User: The target is a DUF2958 domain-containing protein from Bacillota, possibly just one domain of it.

Target: MKLITKELEKLFEKYPIGSQDGLAGKAKVIAKFFNPTGVGTWIITEGNKLENGDYEMFGYCHLGDDEMAELGYVMLSELENLKLPFGLKVERDLYMPKDCDLIQAMKTTGITPPSYMLEDYEKEQNNDNMDYDY

Starting minibinder: MTREQARKRFNQKLFQANAKYMQRQKETYIEDLKEEDPNISEEELEERTSEYMNELARMSIEFGDYIFDLIYDGKGFGVKIEELEQ

Predicted starting complex, target first:
């Protein structure tokens, strides 16, 4: 499966590295990549296309342990070079919700968001709820 | 913690997290063997299944070592968040 489509290329142009600084769990998701044979989920929120056609991507890397998961960088080629059983490769999630943010993507994946992201995310939800109709 | 201690802990956690996938892979392999040879002995079934699961475990370690080096060294642009805070 090709990991980067023309539609994703447009999203990467919209969300280059650094473009979503400070958004934490509210950052918009470009793509979710996953290992179909075991643990490994990469939820990507930012990225730059390099001269050689590779992508430098930034997102949340989760390898089956919520405590060790963190935001970080991953190259498209690093995902493509993973050796998996049965001749399989890293795949792209085709069923991501439109305009999904990082917290939403974590929850639909079964990942527990880190508490620092939840605290900021919950504060924004509470502020939104303070706007009552009279 | 040393790099080797961290790598060992990482691989142990990764192995634990993969346990349900490996169990499903084991069950599927056993079903395939019985379908190919309905008269397979329990001894042969266990021997072939053990060899298969050892190979899956070996591949899991290779996967874990590859990923660990990328994360721990900050290579492949896996820059840790603390570098951005400086």
């Amino acid at each position: 499966m090709k990991l980067i489509t023309k539609e994703l290329e447009k999203l990467f142009e919209k969300y280059p590295i650094g473009s979503q600084d400070g958004l934490a769990g509210k950052a918009k998701v470009i793509a979710k990549f996953f290992n179909p044979t075991g643990v490994g989920t990469w939820i990507i929120t930012e990225g730059n296309k390099l001269e050689n056609g590779d992508y430098e991507m930034f997102g949340y890397c989760h390898l089956g342990d919520d405590e060790m998961a963190e935001l970080g960088y991953v190259m498209l080629s690093e995902l493509e070079n993973l050796k998996l059983p049965f001749g399989l490769k890293v795949e792209r999630d085709l069923y991501m919700p439109k305009d999904c943010d990082l917290i939403q993507a974590m929850k639909t994946t079964g990942i527990t968001p880190p508490s620092y992201m939840l605290e900021d995310y919950e504060k924004e939800q509470n502020n939104d709820n303070m706007d009552y109709d009279y | 913690m040393t790099r080797e201690q961290a790598r060992k802990r990482f691989n142990q956690k990764l192995f634990q997290a993969n346990a349900k996938y490996m169990q499903r892979q084991k069950e599927t392999y056993i079903e395939d063997l019985k379908e190919e040879d309905p008269n397979i002995s329990e001894e042969e079934l266990e021997e072939r299944t053990s060899e298969y699961m050892n190979e899956l475990a070996r591949m899991s370690i290779e996967f874990g070592d590859y990923i660990f080096d990328l994360i721990y060294d900050g290579k492949g642009f896996g820059v840790k968040i603390e570098e951005l805070e400086q």

How does the binder sit?

Advisor: Its first helix lies along the target's loops at Thr37 to Val39 and Leu63 to Asp65. Its second helix covers target Leu82 to Phe86, and the following loop meets the target strand at Tyr73. All structures and binding changes here are computed, not measured. Each design makes replacements in the reference, the best binder so far.

User: What happens with Ala17 to Leu, Tyr21 to Lys and Tyr66 to Phe?

Advisor: Computed binding drops sharply, and no reliable pose emerges. Ala17 originally sits against target Gly64, where leucine may lack room, though the replacements cannot be judged separately.

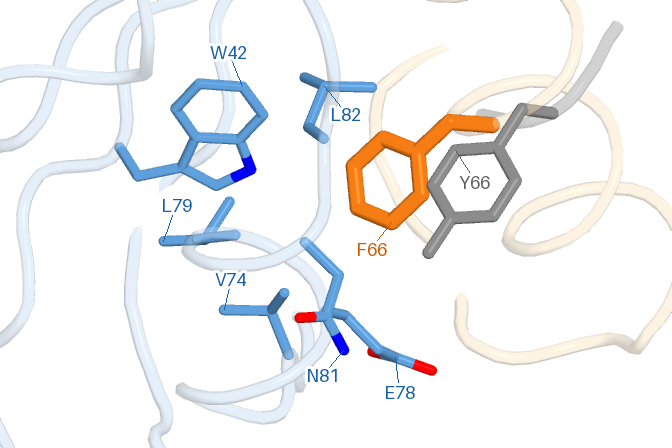
Tyr66 to Phe near target Glu78 and Leu82, with the old side chain gray, the new orange and target residues blue. Throughout, dashed lines are the polar contacts of just the one model drawn; the text follows the consensus of the predictions, so the two can differ.

User: And Tyr52 to Phe, Tyr66 to Lys, Val79 to Leu and Leu84 to Thr?

Advisor: This design underperforms in silico. Phe52 still meets target Phe86, but Lys66 loses tyrosine's contact with target Leu82 and its hydrogen bond to the Glu78 backbone. Lysine probably covers that greasy patch poorly.

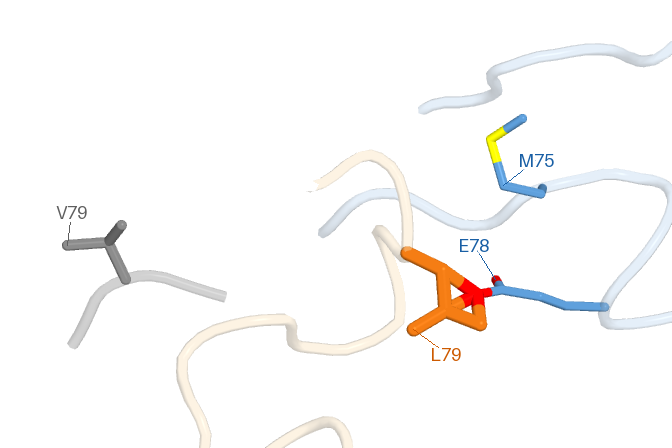
Val79 to Leu, overlaid near target Met75 and Glu78.

User: Tyr52 to Phe, Leu56 to Ile, Phe63 to Gly and Val79 to Leu?

Advisor: They are predicted to impair binding severely, leaving the pose uncertain. Glycine removes the ring resting on target Leu82 and Leu84, plausibly leaving a cavity.

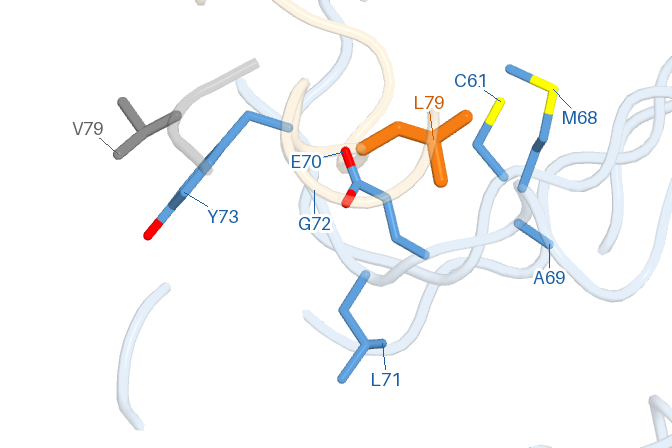
Val79 to Leu, overlaid near target Cys61 and Met68.

User: What about Lys13 to Leu, Asn18 to Asp, Phe63 to Ile and Phe77 to His?

Advisor: Computed binding falls steeply, with no dependable pose. Leucine cannot keep Lys13's salt bridge to target Asp65, and aspartate cannot donate a hydrogen bond as Asn18 can at the target's Val39 backbone.

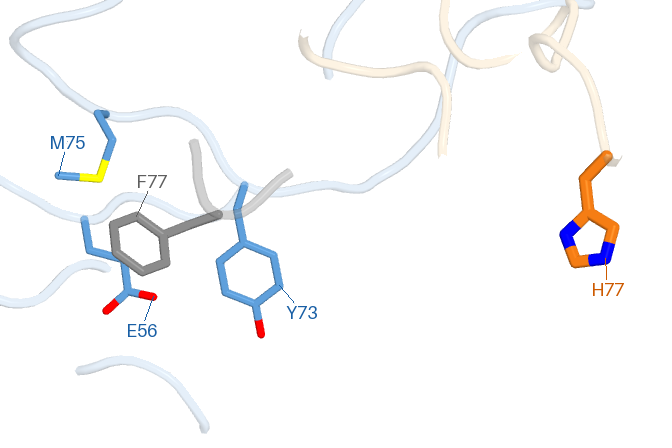
Phe77 to His, overlaid near target Tyr73 and Met75.

User: Leu14 to Val, Ile71 to Ala and Phe77 to Asp?

Advisor: These are expected to hurt badly, and the binder's placement is unclear. Valine may fall short of target Val39, which Leu14 touches, while Asp77 brings negative charge to an acidic surface.

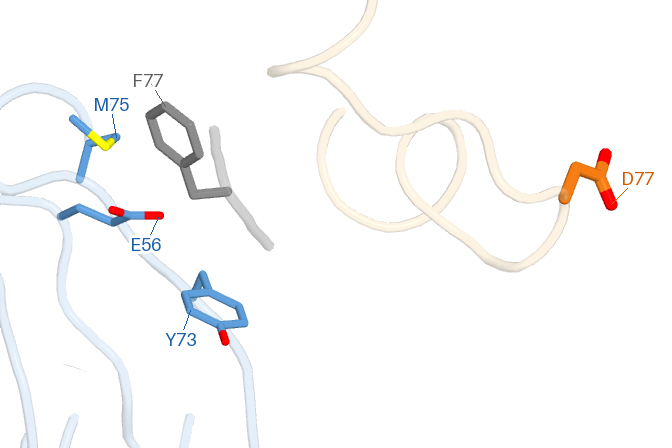
Phe77 to Asp, overlaid near target Glu56 and Tyr73.

User: How about Asn18 to Ser, Tyr21 to His, Glu46 to Arg and Gly76 to Lys?

Advisor: The design underperforms heavily in silico and finds no convincing pose. The shorter residues at 18 and 21 may loosen the hold on target Gly38 and Val39.

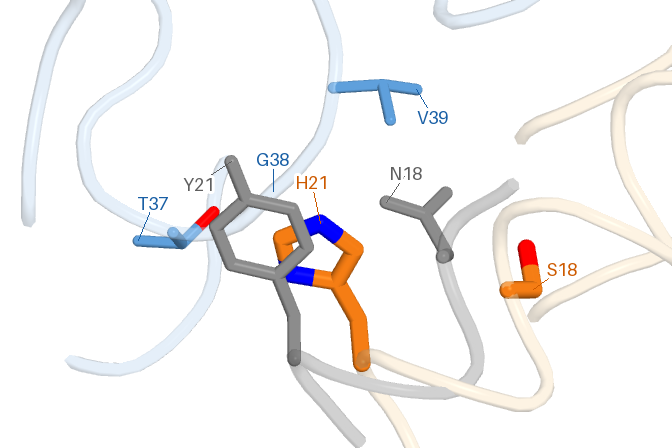
Tyr21 to His and Asn18 to Ser, overlaid near target Thr37 to Val39.

User: Ala17 to Phe, Val79 to Ala and Leu84 to Met?

Advisor: The set is predicted to be very damaging, with no trustworthy pose. Only Ala17 has a steady target contact beforehand, so crowding at target Gly64 is a reasonable suspicion.

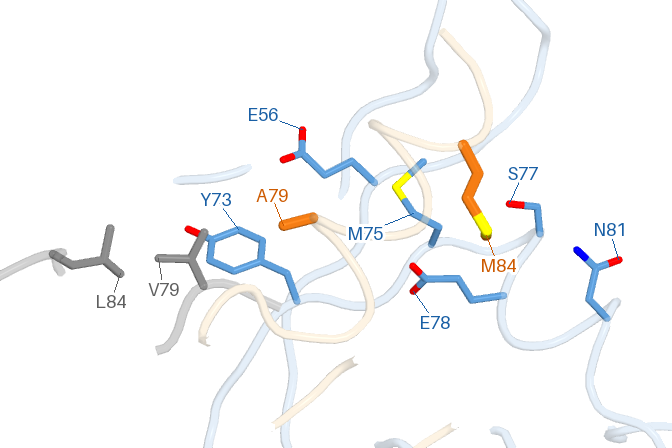
Val79 to Ala and Leu84 to Met, overlaid near target Met75 and Glu78.

User: Tyr52 to His, Phe63 to Gln and Leu70 to Glu?

Advisor: Computed binding goes far down, and the pose is unresolved. More polar side chains would face target Phe86, Leu82 and Leu84, and Glu70 might repel target Glu78.

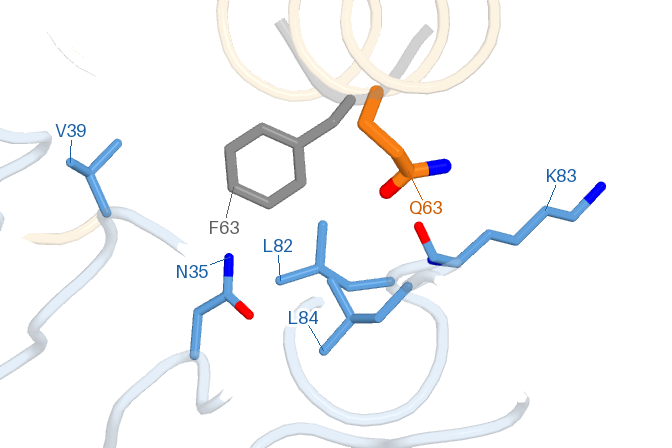
Phe63 to Gln, overlaid near target Leu82 and Leu84.

User: What of Lys13 to Arg, Gln25 to Ala and Lys75 to Arg?

Advisor: These are predicted to improve binding, making this design the reference. Arg13 keeps the salt bridge to target Asp65 and adds Glu67, which its broad charged group may explain. Ala25 gives up a hydrogen bond to target Thr37, and Arg75 makes no steady contact.

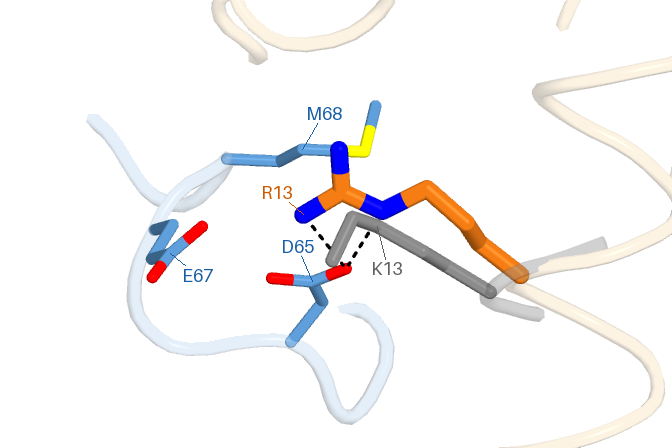
Lys13 to Arg beside target Asp65, Glu67 and Met68.

User: Tyr21 to Lys, Tyr66 to Phe and Val79 to Ile?

Advisor: A large fall in computed binding follows, without a credible pose. In the current reference, Val79 nestles among target Cys61, Leu63 and Met68, where isoleucine may be too bulky.

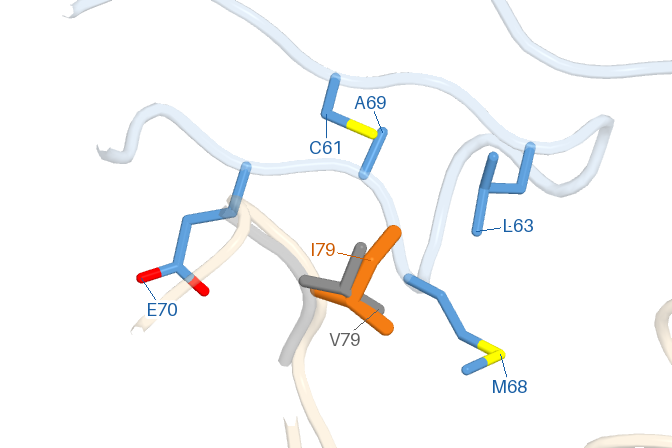
Val79 to Ile near target Cys61, Leu63 and Met68.

User: And Thr49 to Val, Met59 to Gly and Phe77 to Leu?

Advisor: This design outperforms the reference in silico and takes its place. Leu77 keeps only Val74 of phenylalanine's target partners, Gly59 merely grazes target Pro85, and Val49 makes no steady contact. Those losses do not explain the gain, but the binder may settle differently, since Phe63 now reaches target Trp42 and Glu55 reaches target Phe86.

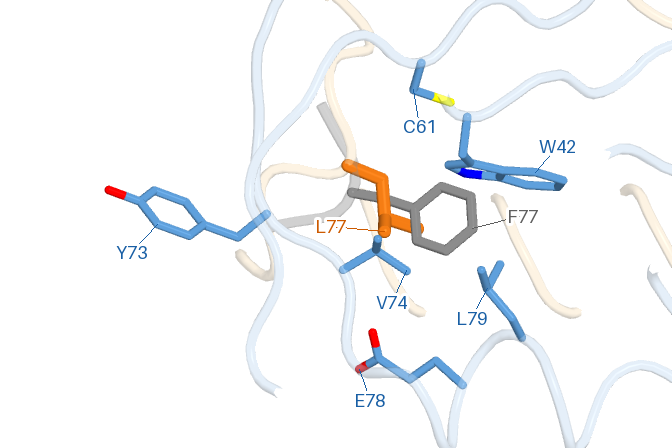
Phe77 to Leu near target Trp42, Val74 and Glu78.

User: Tyr21 to Lys, Met22 to His, Tyr66 to Phe and Leu77 to Arg?

Advisor: Together they are predicted to be advantageous, and all carry into the reference. Arg77 trades a nonpolar contact with target Val74 for a salt bridge to Glu78 and a hydrogen bond to the Tyr73 backbone. His22 newly bonds to the target's Thr37 backbone. Lys21 and Phe66 lose tyrosine's hydrogen bonds but lie against target Gly38 and Val39, and Asn81 and Leu82, respectively. That pair also appears in two weaker designs, so its effect seems to depend on its company.

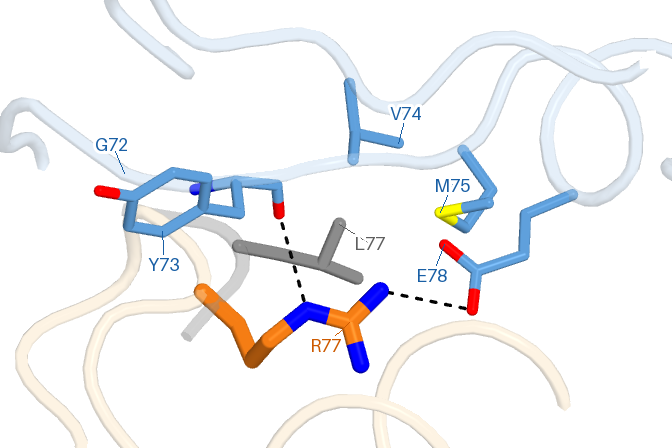
Leu77 to Arg beside target Tyr73, Val74 and Glu78.

User: Ala17 to Leu, Asn18 to Ser and Glu62 to Val?

Advisor: They are expected to hurt considerably. Leu17 shifts from target Val39 toward Asp65, and Ser18 loses the hydrogen bond to Val39, probably weakening the grip on that loop. Position 62 only brushes target Lys83 either way.

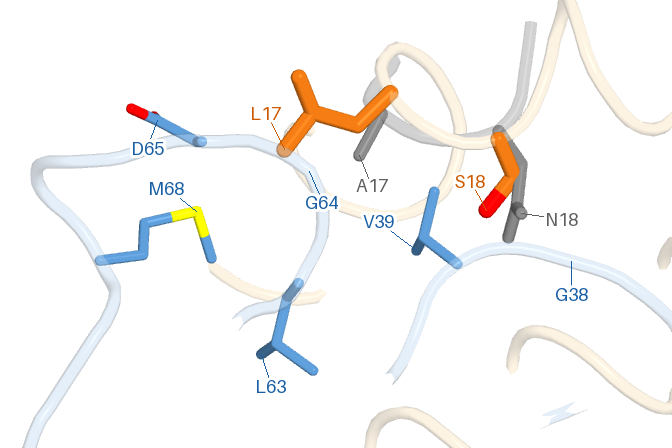
Ala17 to Leu and Asn18 to Ser near target Val39, Gly64 and Asp65.

User: Ala25 to Leu, Thr28 to Gln and Arg77 to Leu?

Advisor: Computed binding goes down markedly. Leu25 gains contact with target Thr37, but Leu77 forfeits arginine's bonds to target Tyr73 and Glu78. Leucine serves at 77 in an earlier reference, so it may not explain the whole drop.

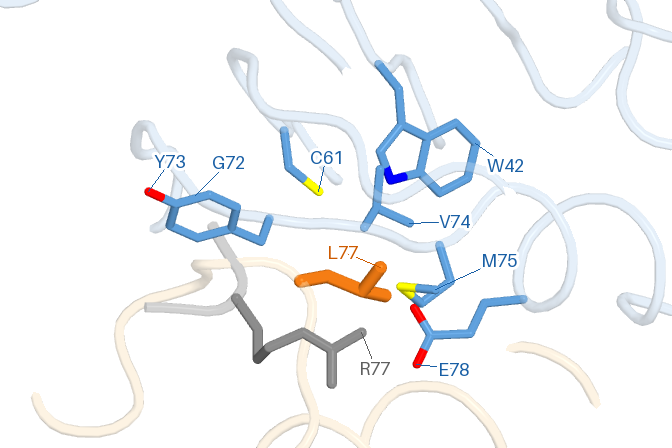
Arg77 to Leu near target Tyr73, Val74 and Glu78.

User: What about Asn18 to Phe, Phe63 to Leu, Leu70 to Phe and Gly78 to Ala?

Advisor: The prediction is severe damage to binding, with no settled pose. Phe18 cannot make asparagine's hydrogen bond, and Leu63 may underfill the space between target Asn35, Trp42 and Leu82. Alanine could also strain the loop where Gly78 pairs with the target's Glu70 backbone.

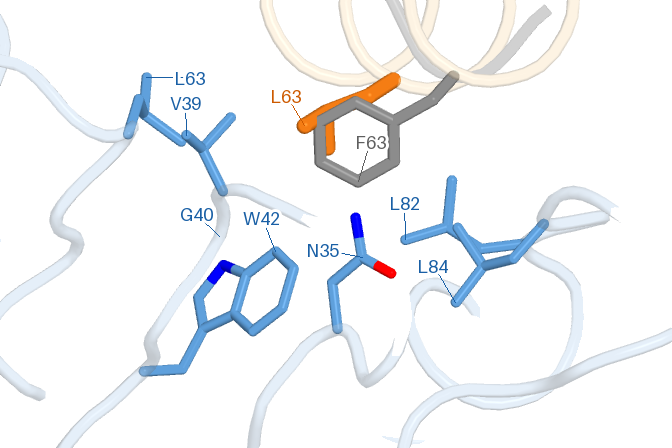
Phe63 to Leu near target Asn35, Trp42 and Leu82.

User: Ala17 to Leu, Arg24 to Glu and Ile81 to Leu?

Advisor: In silico, this underperforms by a wide margin. Leu17 again leaves target Val39 for Asp65, and Arg77 loses its hydrogen bond to target Tyr73. Positions 24 and 81 have little or no target contact, which points tentatively to bulk at 17.

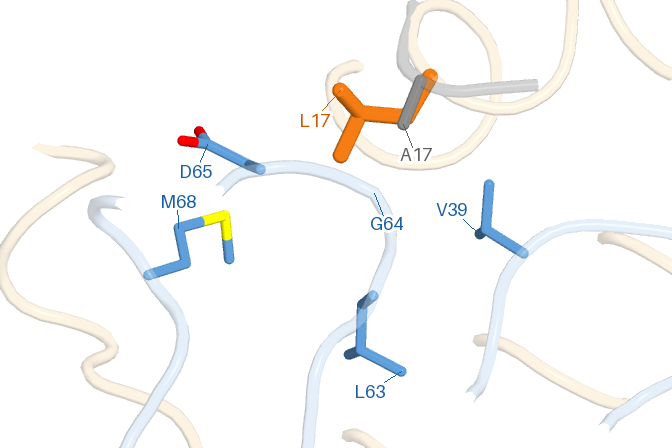
Ala17 to Leu near target Val39, Gly64 and Asp65.

User: Tyr52 to Met, Phe66 to Leu, Leu70 to Lys and Arg77 to Ser?

Advisor: These are predicted to impair binding greatly. Leu66 loses target Asn81 and Leu82, and Ser77 loses the salt bridge to target Glu78, which Lys70 touches without restoring it. Met52 still meets target Phe86, so the lost ring at 66 and charge at 77 are likelier causes.

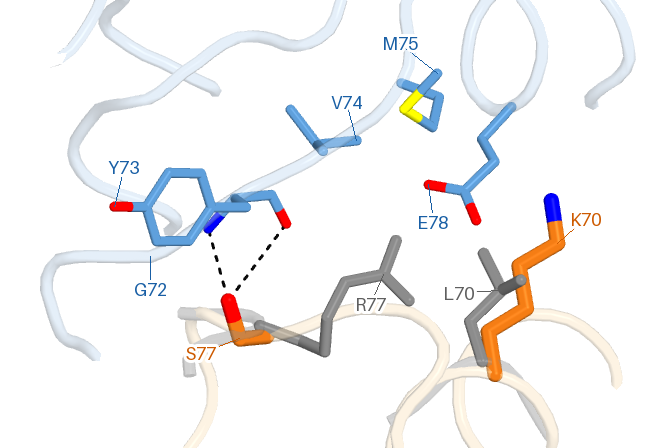
Arg77 to Ser and Leu70 to Lys near target Tyr73 and Glu78.

User: Which design is best overall, and what does this target want?

Advisor: The design that introduces Arg77 is best, with a confident modelled interface and far better predicted binding than the start. It carries Arg13, Lys21, His22, Ala25, Val49, Gly59, Phe66, Arg75 and Arg77.

Final sequence: MTREQARKRFNQRLFQANAKKHQRAKETYIEDLKEEDPNISEEELEERVSEYMNELARGSIEFGDFIFDLIYDGRGRGVKIEELEQ

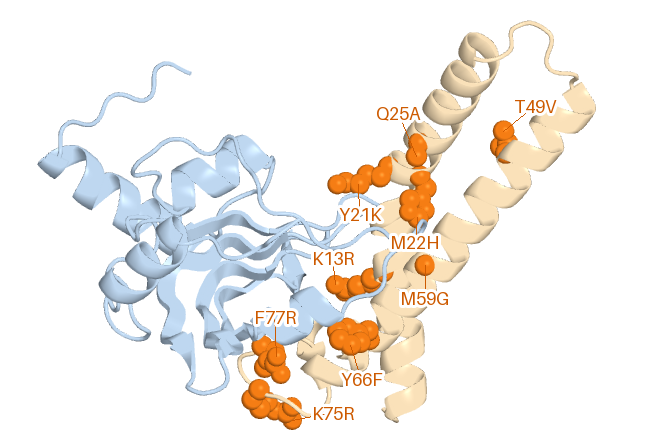
The final complex, with the target pale blue, the binder pale orange and side chains that differ from the start as orange spheres.

Because replacements come in groups, individual roles are inferred. The predictions favor positive charge facing the target's acidic residues, with Arg13 at Asp65 and Arg77 at Glu78. On the first helix, they favor a small Ala17 against target Gly64, with Asn18 and His22 hydrogen bonding to the target backbone at Val39 and Thr37.

They also favor aromatic rings at binder positions 63 and 66 around target Leu82, with Tyr52 and Leu56 covering target Phe86. In the binder's loop, Gly76 and Gly78 pair with the target strand, and a compact Val79 joins Phe10 around target Met68.

The predictions weigh against bulk at 17, replacing Asn18, Leu70 or Val79, and removing the ring at 63 or 66.